# Designing a nanobody against an Acetatifactor DUF302 protein

A tryptophan on a β-strand is the landmark of this site on the DUF302 domain-containing protein from Acetatifactor. Around it lie a cluster of glutamates, short helices and a loop bearing hydrophobic side chains. The binder is a 116-residue nanobody (VHH). All structures and binding changes here are computed predictions, not measurements.

Target sequence: MDRLAENQYKLDININQMKKVGFKFDHELEEYVYKFPVYKYNGIPLIFCKLGIDEDTKRIWFNVCDSNNILYSPYYYKEFGKNRIIPQIEKEILKVLNKLKATKVN

Starting nanobody: QVQLQESGGGLVQPGGSLRLSCAASGDISLILQMGWYRQSPGKQRELVATISRGGITRHVYSVKGRFTISRENAKNAWYLQMNSLKPEDTGVYYCHALLRTSEISWGQGTQVTVSS

Predicted starting complex, target first:
Amino acid sequence: MDRLAENQYKLDININQMKKVGFKFDHELEEYVYKFPVYKYNGIPLIFCKLGIDEDTKRIWFNVCDSNNILYSPYYYKEFGKNRIIPQIEKEILKVLNKLKATKVN
Amino acid sequence: QVQLQESGGGLVQPGGSLRLSCAASGDISLILQMGWYRQSPGKQRELVATISRGGITRHVYSVKGRFTISRENAKNAWYLQMNSLKPEDTGVYYCHALLRTSEISWGQGTQVTVSS
């Protein structure tokens, strides 16, 4: 599977820098995350990304979830068929990675 | 790597109970969220319940009040207690883990059949 997770990115910033750019502590995950919408319908955000940084490796991880913080299954499981929203989700994730100055890990 | 193994499925009459177990092995520290999905014949795999690292649980409406997800950290195990089972609960139940690496790990599935 050649999702963005397999083309790993890293961002070498400390917790103070993370807080400055908008990372907040997520009590469900017990991690600092940058949460942002990746799909809106009629202006209403329906699908979100929670993006975090591994403290030891500085590698980016993320998940894609709905407004109730439940994983958005069509992003993860191809048996749900074609889904035109997936390219939009990945485009928004890439925009945020670029905004944060994250770089690819070869 | 994280490996998941389900157990506890079986045949039960309507109104009965089952307890599913999910044992995790490998790098458990990678797990951010655990959950249960189910798949009935001819249907898409659907979410049943999740529990986050911080202990926040969520259940979909169709099982709320009947099913309870829980965890036992000492055994690296997660459970789905299923009460008041109905024929529409029949399906293959999968344990899954959301990992810090943005990957999802799946179990192989355990069959639950609710039939009179």

Residues are numbered sequentially along each chain, not by an antibody scheme. In the starting model, the binder's CDR2 lies against target residues E28 to E31, while L32 in CDR1 and R100 in CDR3 meet the target's tryptophan, W61. Framework residues reach the target's I70, Y77 and their neighbours.

## Mutant 1: S102N and I104P

Together, the CDR3 replacements S102N and I104P raise predicted affinity over the starting design. N102 keeps serine's hydrogen bond to the backbone of target F62, adds one to the backbone of target A5, and rests against both residues. P104 holds on to target Y76 but gives up Y77.

Elsewhere, binder H96 meets target L71, while binder Y37, R45 and R58 lose polar contacts. Asparagine's longer reach may help, but neither replacement is tested alone. Both are carried forward.

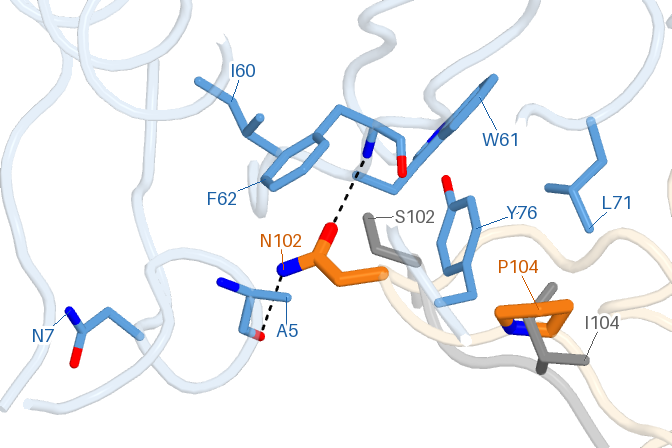
S102N and I104P near target A5, F62 and Y76, with old side chains gray, new ones orange and target residues blue. Each close-up shows one of several predicted models, with close polar atoms joined by dashes; the description keeps to bonds found in a majority of the models.

## Mutant 2: L32T

Against the best design so far, the predicted outcome for L32T is a large loss. This CDR1 leucine lies against target E31 and W61, and with threonine the binder cannot be placed reliably. The shorter, more polar side chain probably fails to cover the tryptophan ring. L32 stays.

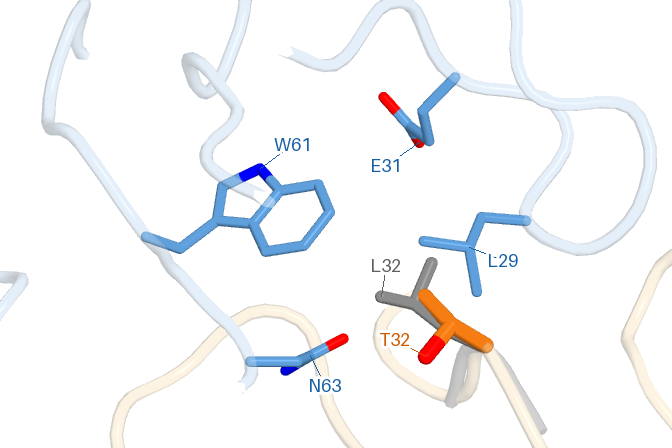
L32T beside target L29, E31 and W61.

## Mutant 3: S52T, R58S and N102G

The mutant with S52T, R58S and N102G is expected to bind far less avidly than the best design so far. Beforehand, S52 and R58 in CDR2 hold target E28 through a backbone hydrogen bond and a salt bridge, respectively, and N102 bonds to the backbone of target A5 and F62. No trustworthy complex emerges afterwards. Removing the charge at 58 or the amide at 102 could hurt, as could branching at 52. None is kept.

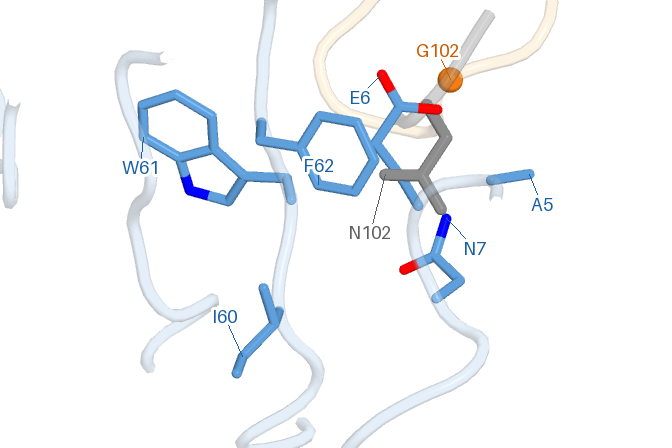
N102G near target A5, N7 and F62.

## Mutant 4: R100K

R100K, modelled against the target, gives a gain in affinity. In CDR3, lysine preserves arginine's salt bridge to target E31 and its contact with W61, and also settles against E31. Binder L32 gains contact with target L29. A slimmer positive side chain seems to fit better between the acid and the aromatic ring. K100 is carried forward.

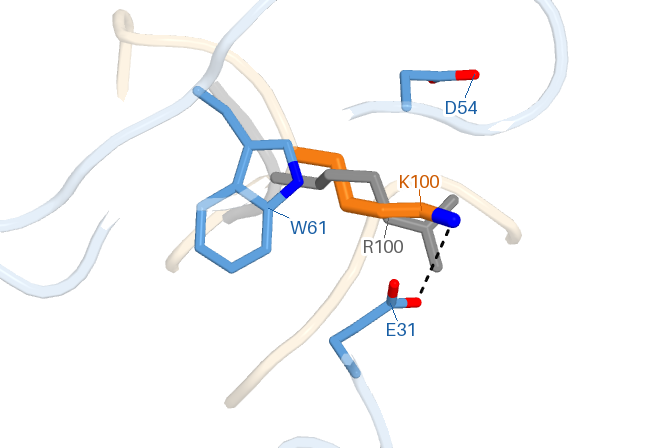
R100K among target E31, D54 and W61.

## Mutant 5: S52Q, T101I and N102T

Once S52Q, T101I and N102T are introduced, the nanobody is predicted to be a much weaker binder. Q52 still touches target E28 but loses serine's hydrogen bond to its backbone. T102 gives up asparagine's bonds to the backbone of target N7 and F62, and only grazes E6 and N7.

Position 101, previously at the fringe of the interface, gains a backbone hydrogen bond to target N7 and contact with target D54, which also pairs with binder K100. These additions apparently cannot offset the losses, and the mutant is dropped.

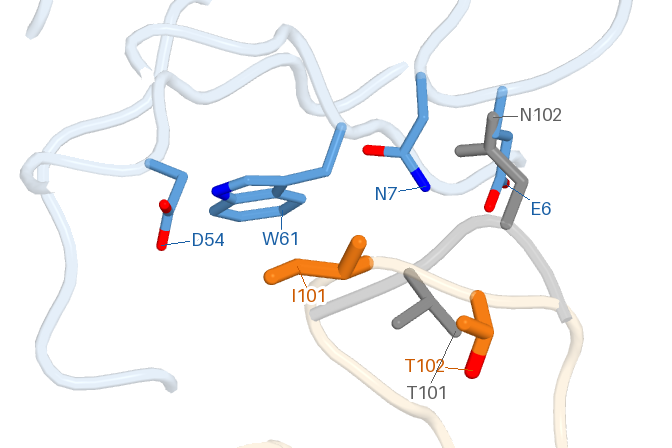
N102T and T101I near target E6, N7 and D54, with the old binder laid onto the new pose.

## Mutant 6: G54A, I56W and E103L

The binder receives G54A, I56W and E103L, and the computed outcome is an improvement. In CDR2, A54 retains the backbone-to-backbone hydrogen bond with target E28 and now nestles against E28 and E30. W56 extends isoleucine's contact with target E28 to H27. In CDR3, L103 only brushes the target, as glutamate did.

Fuller packing around the target's E28 loop is a plausible cause, though removing a negative charge near an acidic site may also count. All three are carried forward.

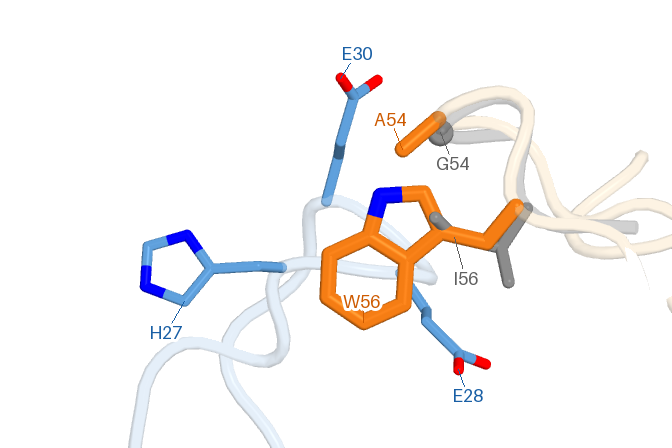
G54A and I56W against target H27, E28 and E30.

## Mutant 7: K100M

K100M sharply lowers predicted affinity. Methionine resembles lysine in length and flexibility but cannot form its salt bridge with target E31, and the mutant has no dependable binding position. This suggests that the charge matters, beyond any hydrophobic contact with target W61. K100 stays.

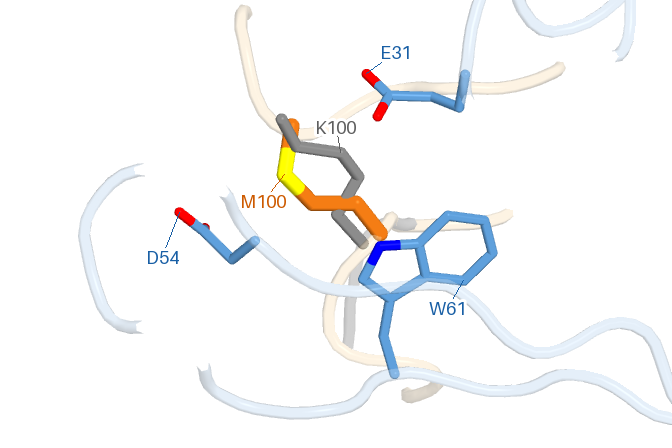
K100M near target E31, D54 and W61, with the mutant laid onto the earlier design's pose.

## Mutant 8: L103Y

Compared with the best design so far, the predicted outcome for L103Y is a wash. Tyrosine lies against target A5, E6 and Y76, which leucine only skims. The contacts do not explain why this closer fit brings no benefit. L103 is retained.

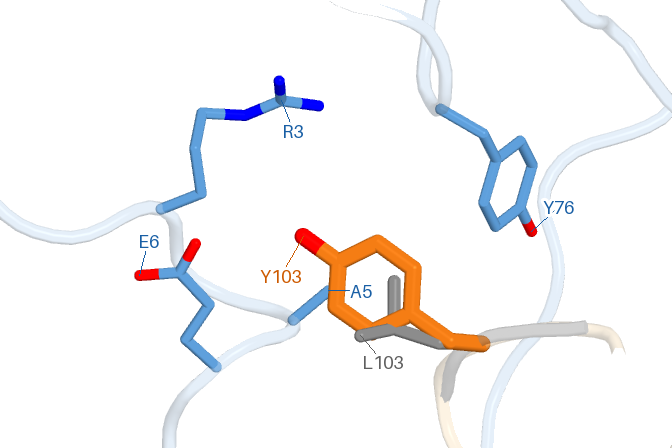
L103Y beside target A5, E6 and Y76.

## Mutant 9: L32N, L98F and L99N

The mutant with L32N, L98F and L99N is expected to bind much less avidly than the best design so far. Binder L32 had covered target L29, E31 and W61, while in CDR3, L98 met target N63 and L99 lightly touched W61. The new complex is too uncertain to read. A polar residue at 32 echoes L32T, but the bulky ring at 98 or the amide at 99 may contribute. All three leucines stay.

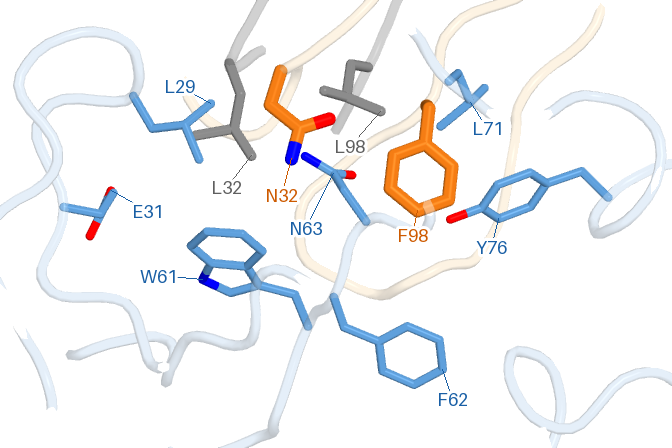
L98F and L32N near target L29, W61, N63 and L71.

## Mutant 10: S52R

S52R, modelled against the target, shows a large loss in affinity. The small serine sits against target E28 and bonds to its backbone, whereas arginine leaves the binder without a convincing placement. Although a positive charge might seem to suit a glutamate, there is probably too little room for so long a side chain. S52 stays.

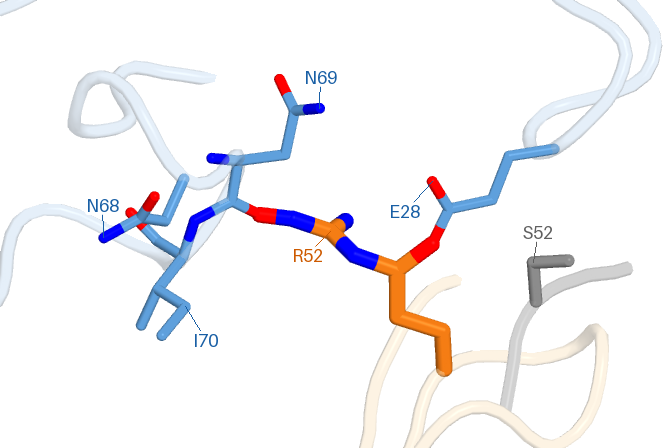
S52R near target E28, N68 and I70.

## Mutant 11: L98M

With L98M, the nanobody becomes a tighter binder in the prediction. Leucine contacts target N63, while methionine also reaches L29 and L71. Its flexible, unbranched chain appears better able to span these hydrophobic neighbours. Binder L99 gains a backbone hydrogen bond to target N63 and binder P104 meets target L71, though binder W56 loses target H27. M98 is carried forward.

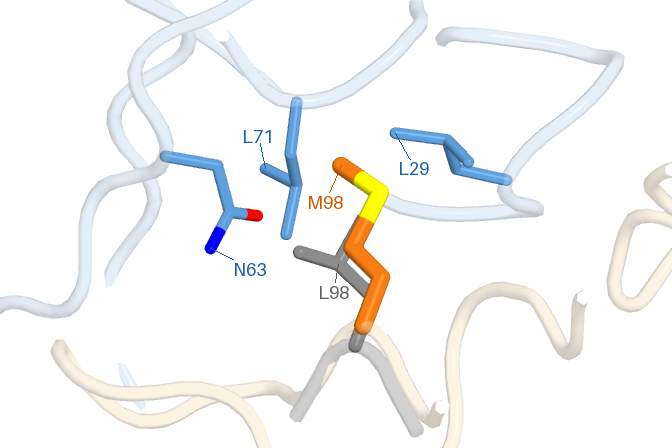
L98M among target L29, N63 and L71.

## Mutant 12: S52D and N102Q

The replacements S52D and N102Q are made, and the computed outcome is a steep decline. Binder S52 had bonded to the target backbone at E28, and N102 at A5, N7 and F62. No reliable arrangement is found for the mutant. Aspartate may repel target E28, and glutamine may overshoot asparagine's partners, but the effects cannot be separated. Neither is kept.

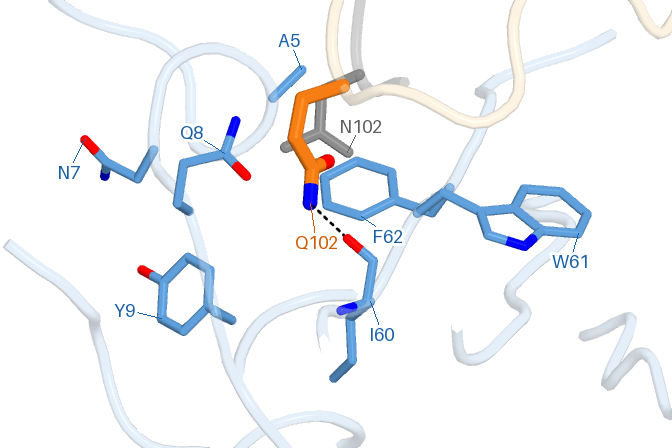
N102Q near target A5, N7 and F62.

## Mutant 13: N102T

N102T alone leaves predicted affinity about unchanged. Threonine still rests on target A5 and F62 and bonds to the F62 backbone, but loses the bonds to A5 and N7, which therefore seem dispensable here. This hints that N102T alone does not account for mutant 5, although the surrounding design has since changed. N102 is retained.

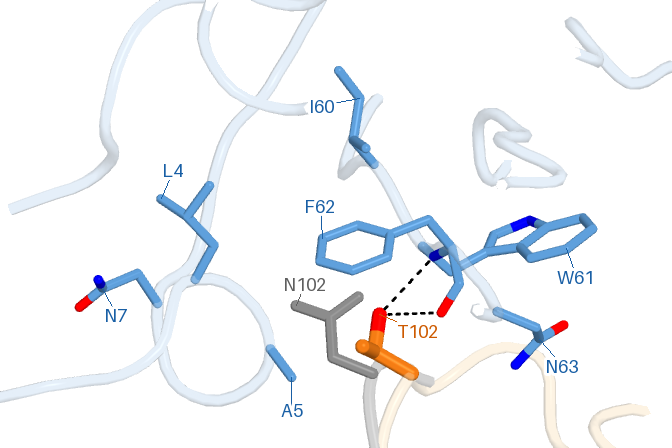
N102T beside target A5, N7 and F62.

## Mutant 14: A54K and K100W

Relative to the best design so far, A54K with K100W brings a large predicted loss. Binder A54 had fitted against target E28 and E30, and K100 against E31 and W61. The mutant cannot be positioned with confidence. Tryptophan removes the salt bridge to target E31, as methionine did, and a long lysine at 54 may also crowd the interface. Both are discarded.

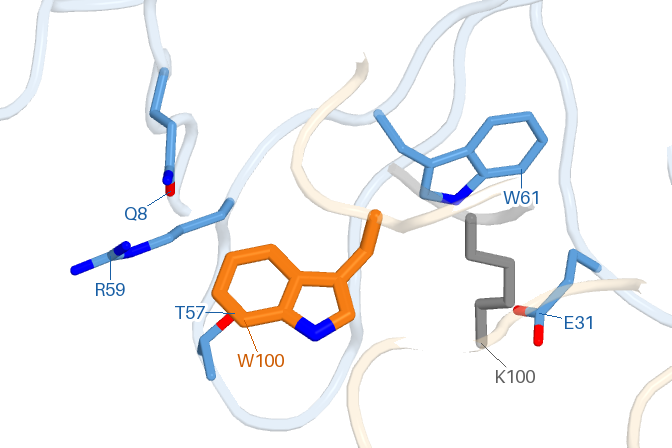
K100W near target E31, R59 and W61.

## Mutant 15: L99S, K100R and N102S

The mutant with L99S, K100R and N102S is expected to bind far less avidly than the best design so far. S99 loses the backbone hydrogen bond to target N63. S102 still bonds to target F62, but no longer to A5 or N7, and binder L32 loses target L29.

R100 pairs with target D54 as well as E31, and binder R53 trades packing for a salt bridge with target E30, so extra charge pairs are no guarantee of a gain. Reversing R100K probably explains part of the loss. None is kept.

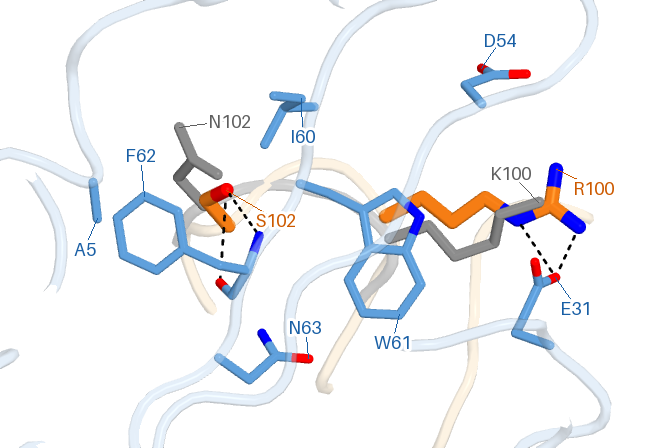
N102S and K100R near target A5, E31, D54 and F62.

## Mutant 16: S52R and M98Q

Modelling S52R with M98Q gives a large loss in affinity. The pair removes the serine bonded to target E28 and puts a polar amide where methionine spanned target L29, N63 and L71. No credible complex results. Because S52R was already highly damaging alone, little can be concluded about glutamine. S52 and M98 stay.

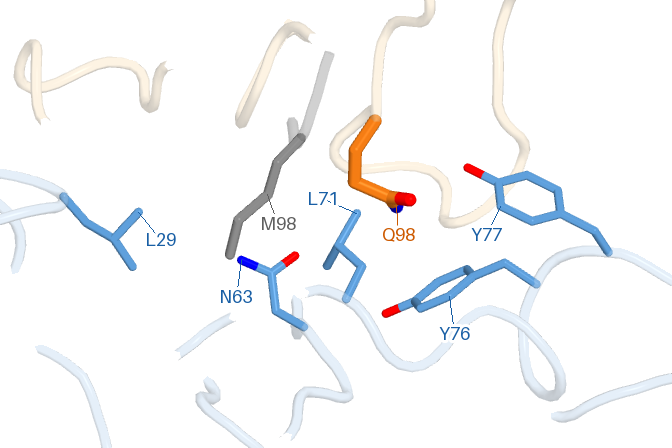
M98Q among target L29, N63 and L71.

## Mutant 17: L32W

Once L32W is introduced, the nanobody is predicted to bind much more weakly. Leucine touches both target L29 and W61, whereas tryptophan keeps only L29, and binder R53 loses its packing against target E30. The large ring probably cannot sit where leucine does, so shape seems to matter as well as hydrophobicity. L32 stays.

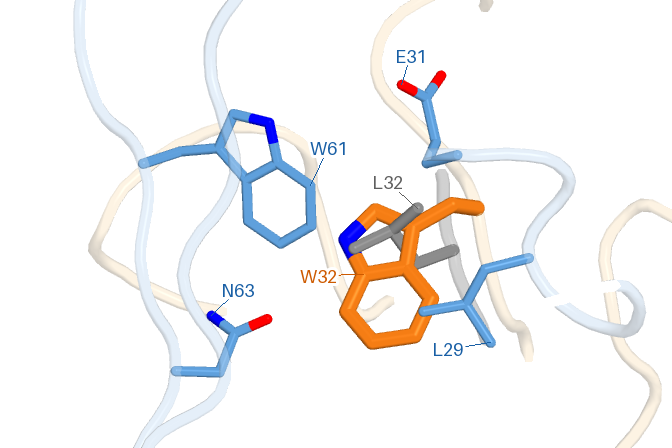
L32W beside target L29, E31 and W61.

## The best design

Mutant 11 is the best overall and is predicted to bind far better than the start, with a confidently modelled interface. It carries G54A, I56W, L98M, R100K, S102N, E103L and I104P.

Final nanobody: QVQLQESGGGLVQPGGSLRLSCAASGDISLILQMGWYRQSPGKQRELVATISRAGWTRHVYSVKGRFTISRENAKNAWYLQMNSLKPEDTGVYYCHAMLKTNLPSWGQGTQVTVSS

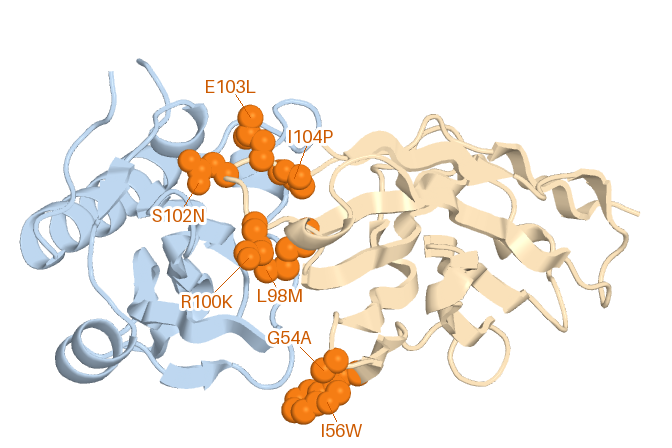
The whole final complex, with the target pale blue, the binder pale orange and side chains that differ from the start as orange spheres.

## What this target wants from a binder

Around target W61 and E31, the predictions favor a medium-sized hydrophobic residue at binder position 32 and a positive charge at 100. Leucine far outperforms threonine or tryptophan at 32. At 100, lysine beats arginine, and uncharged methionine fares poorly. At 98, methionine is preferred to leucine, apparently because it bridges target L29, N63 and L71.

At the target's E28 loop, the predictions favor a small hydrogen-bonding serine at binder position 52. Every mutant that changes it does much worse, though only arginine is tested alone. Binder A54 and W56, adopted together with L103, pack against this loop, while binder R53 and R58 pair with target E31 and E28.

Binder position 102 suits a compact polar residue, asparagine or threonine, that bonds to the backbone of target F62, and position 103 accepts leucine or tyrosine. The predictions argue against adding bulk at 32 or 52, making 32 polar or removing the charge at 100, and against assuming that added contacts alone mean tighter binding.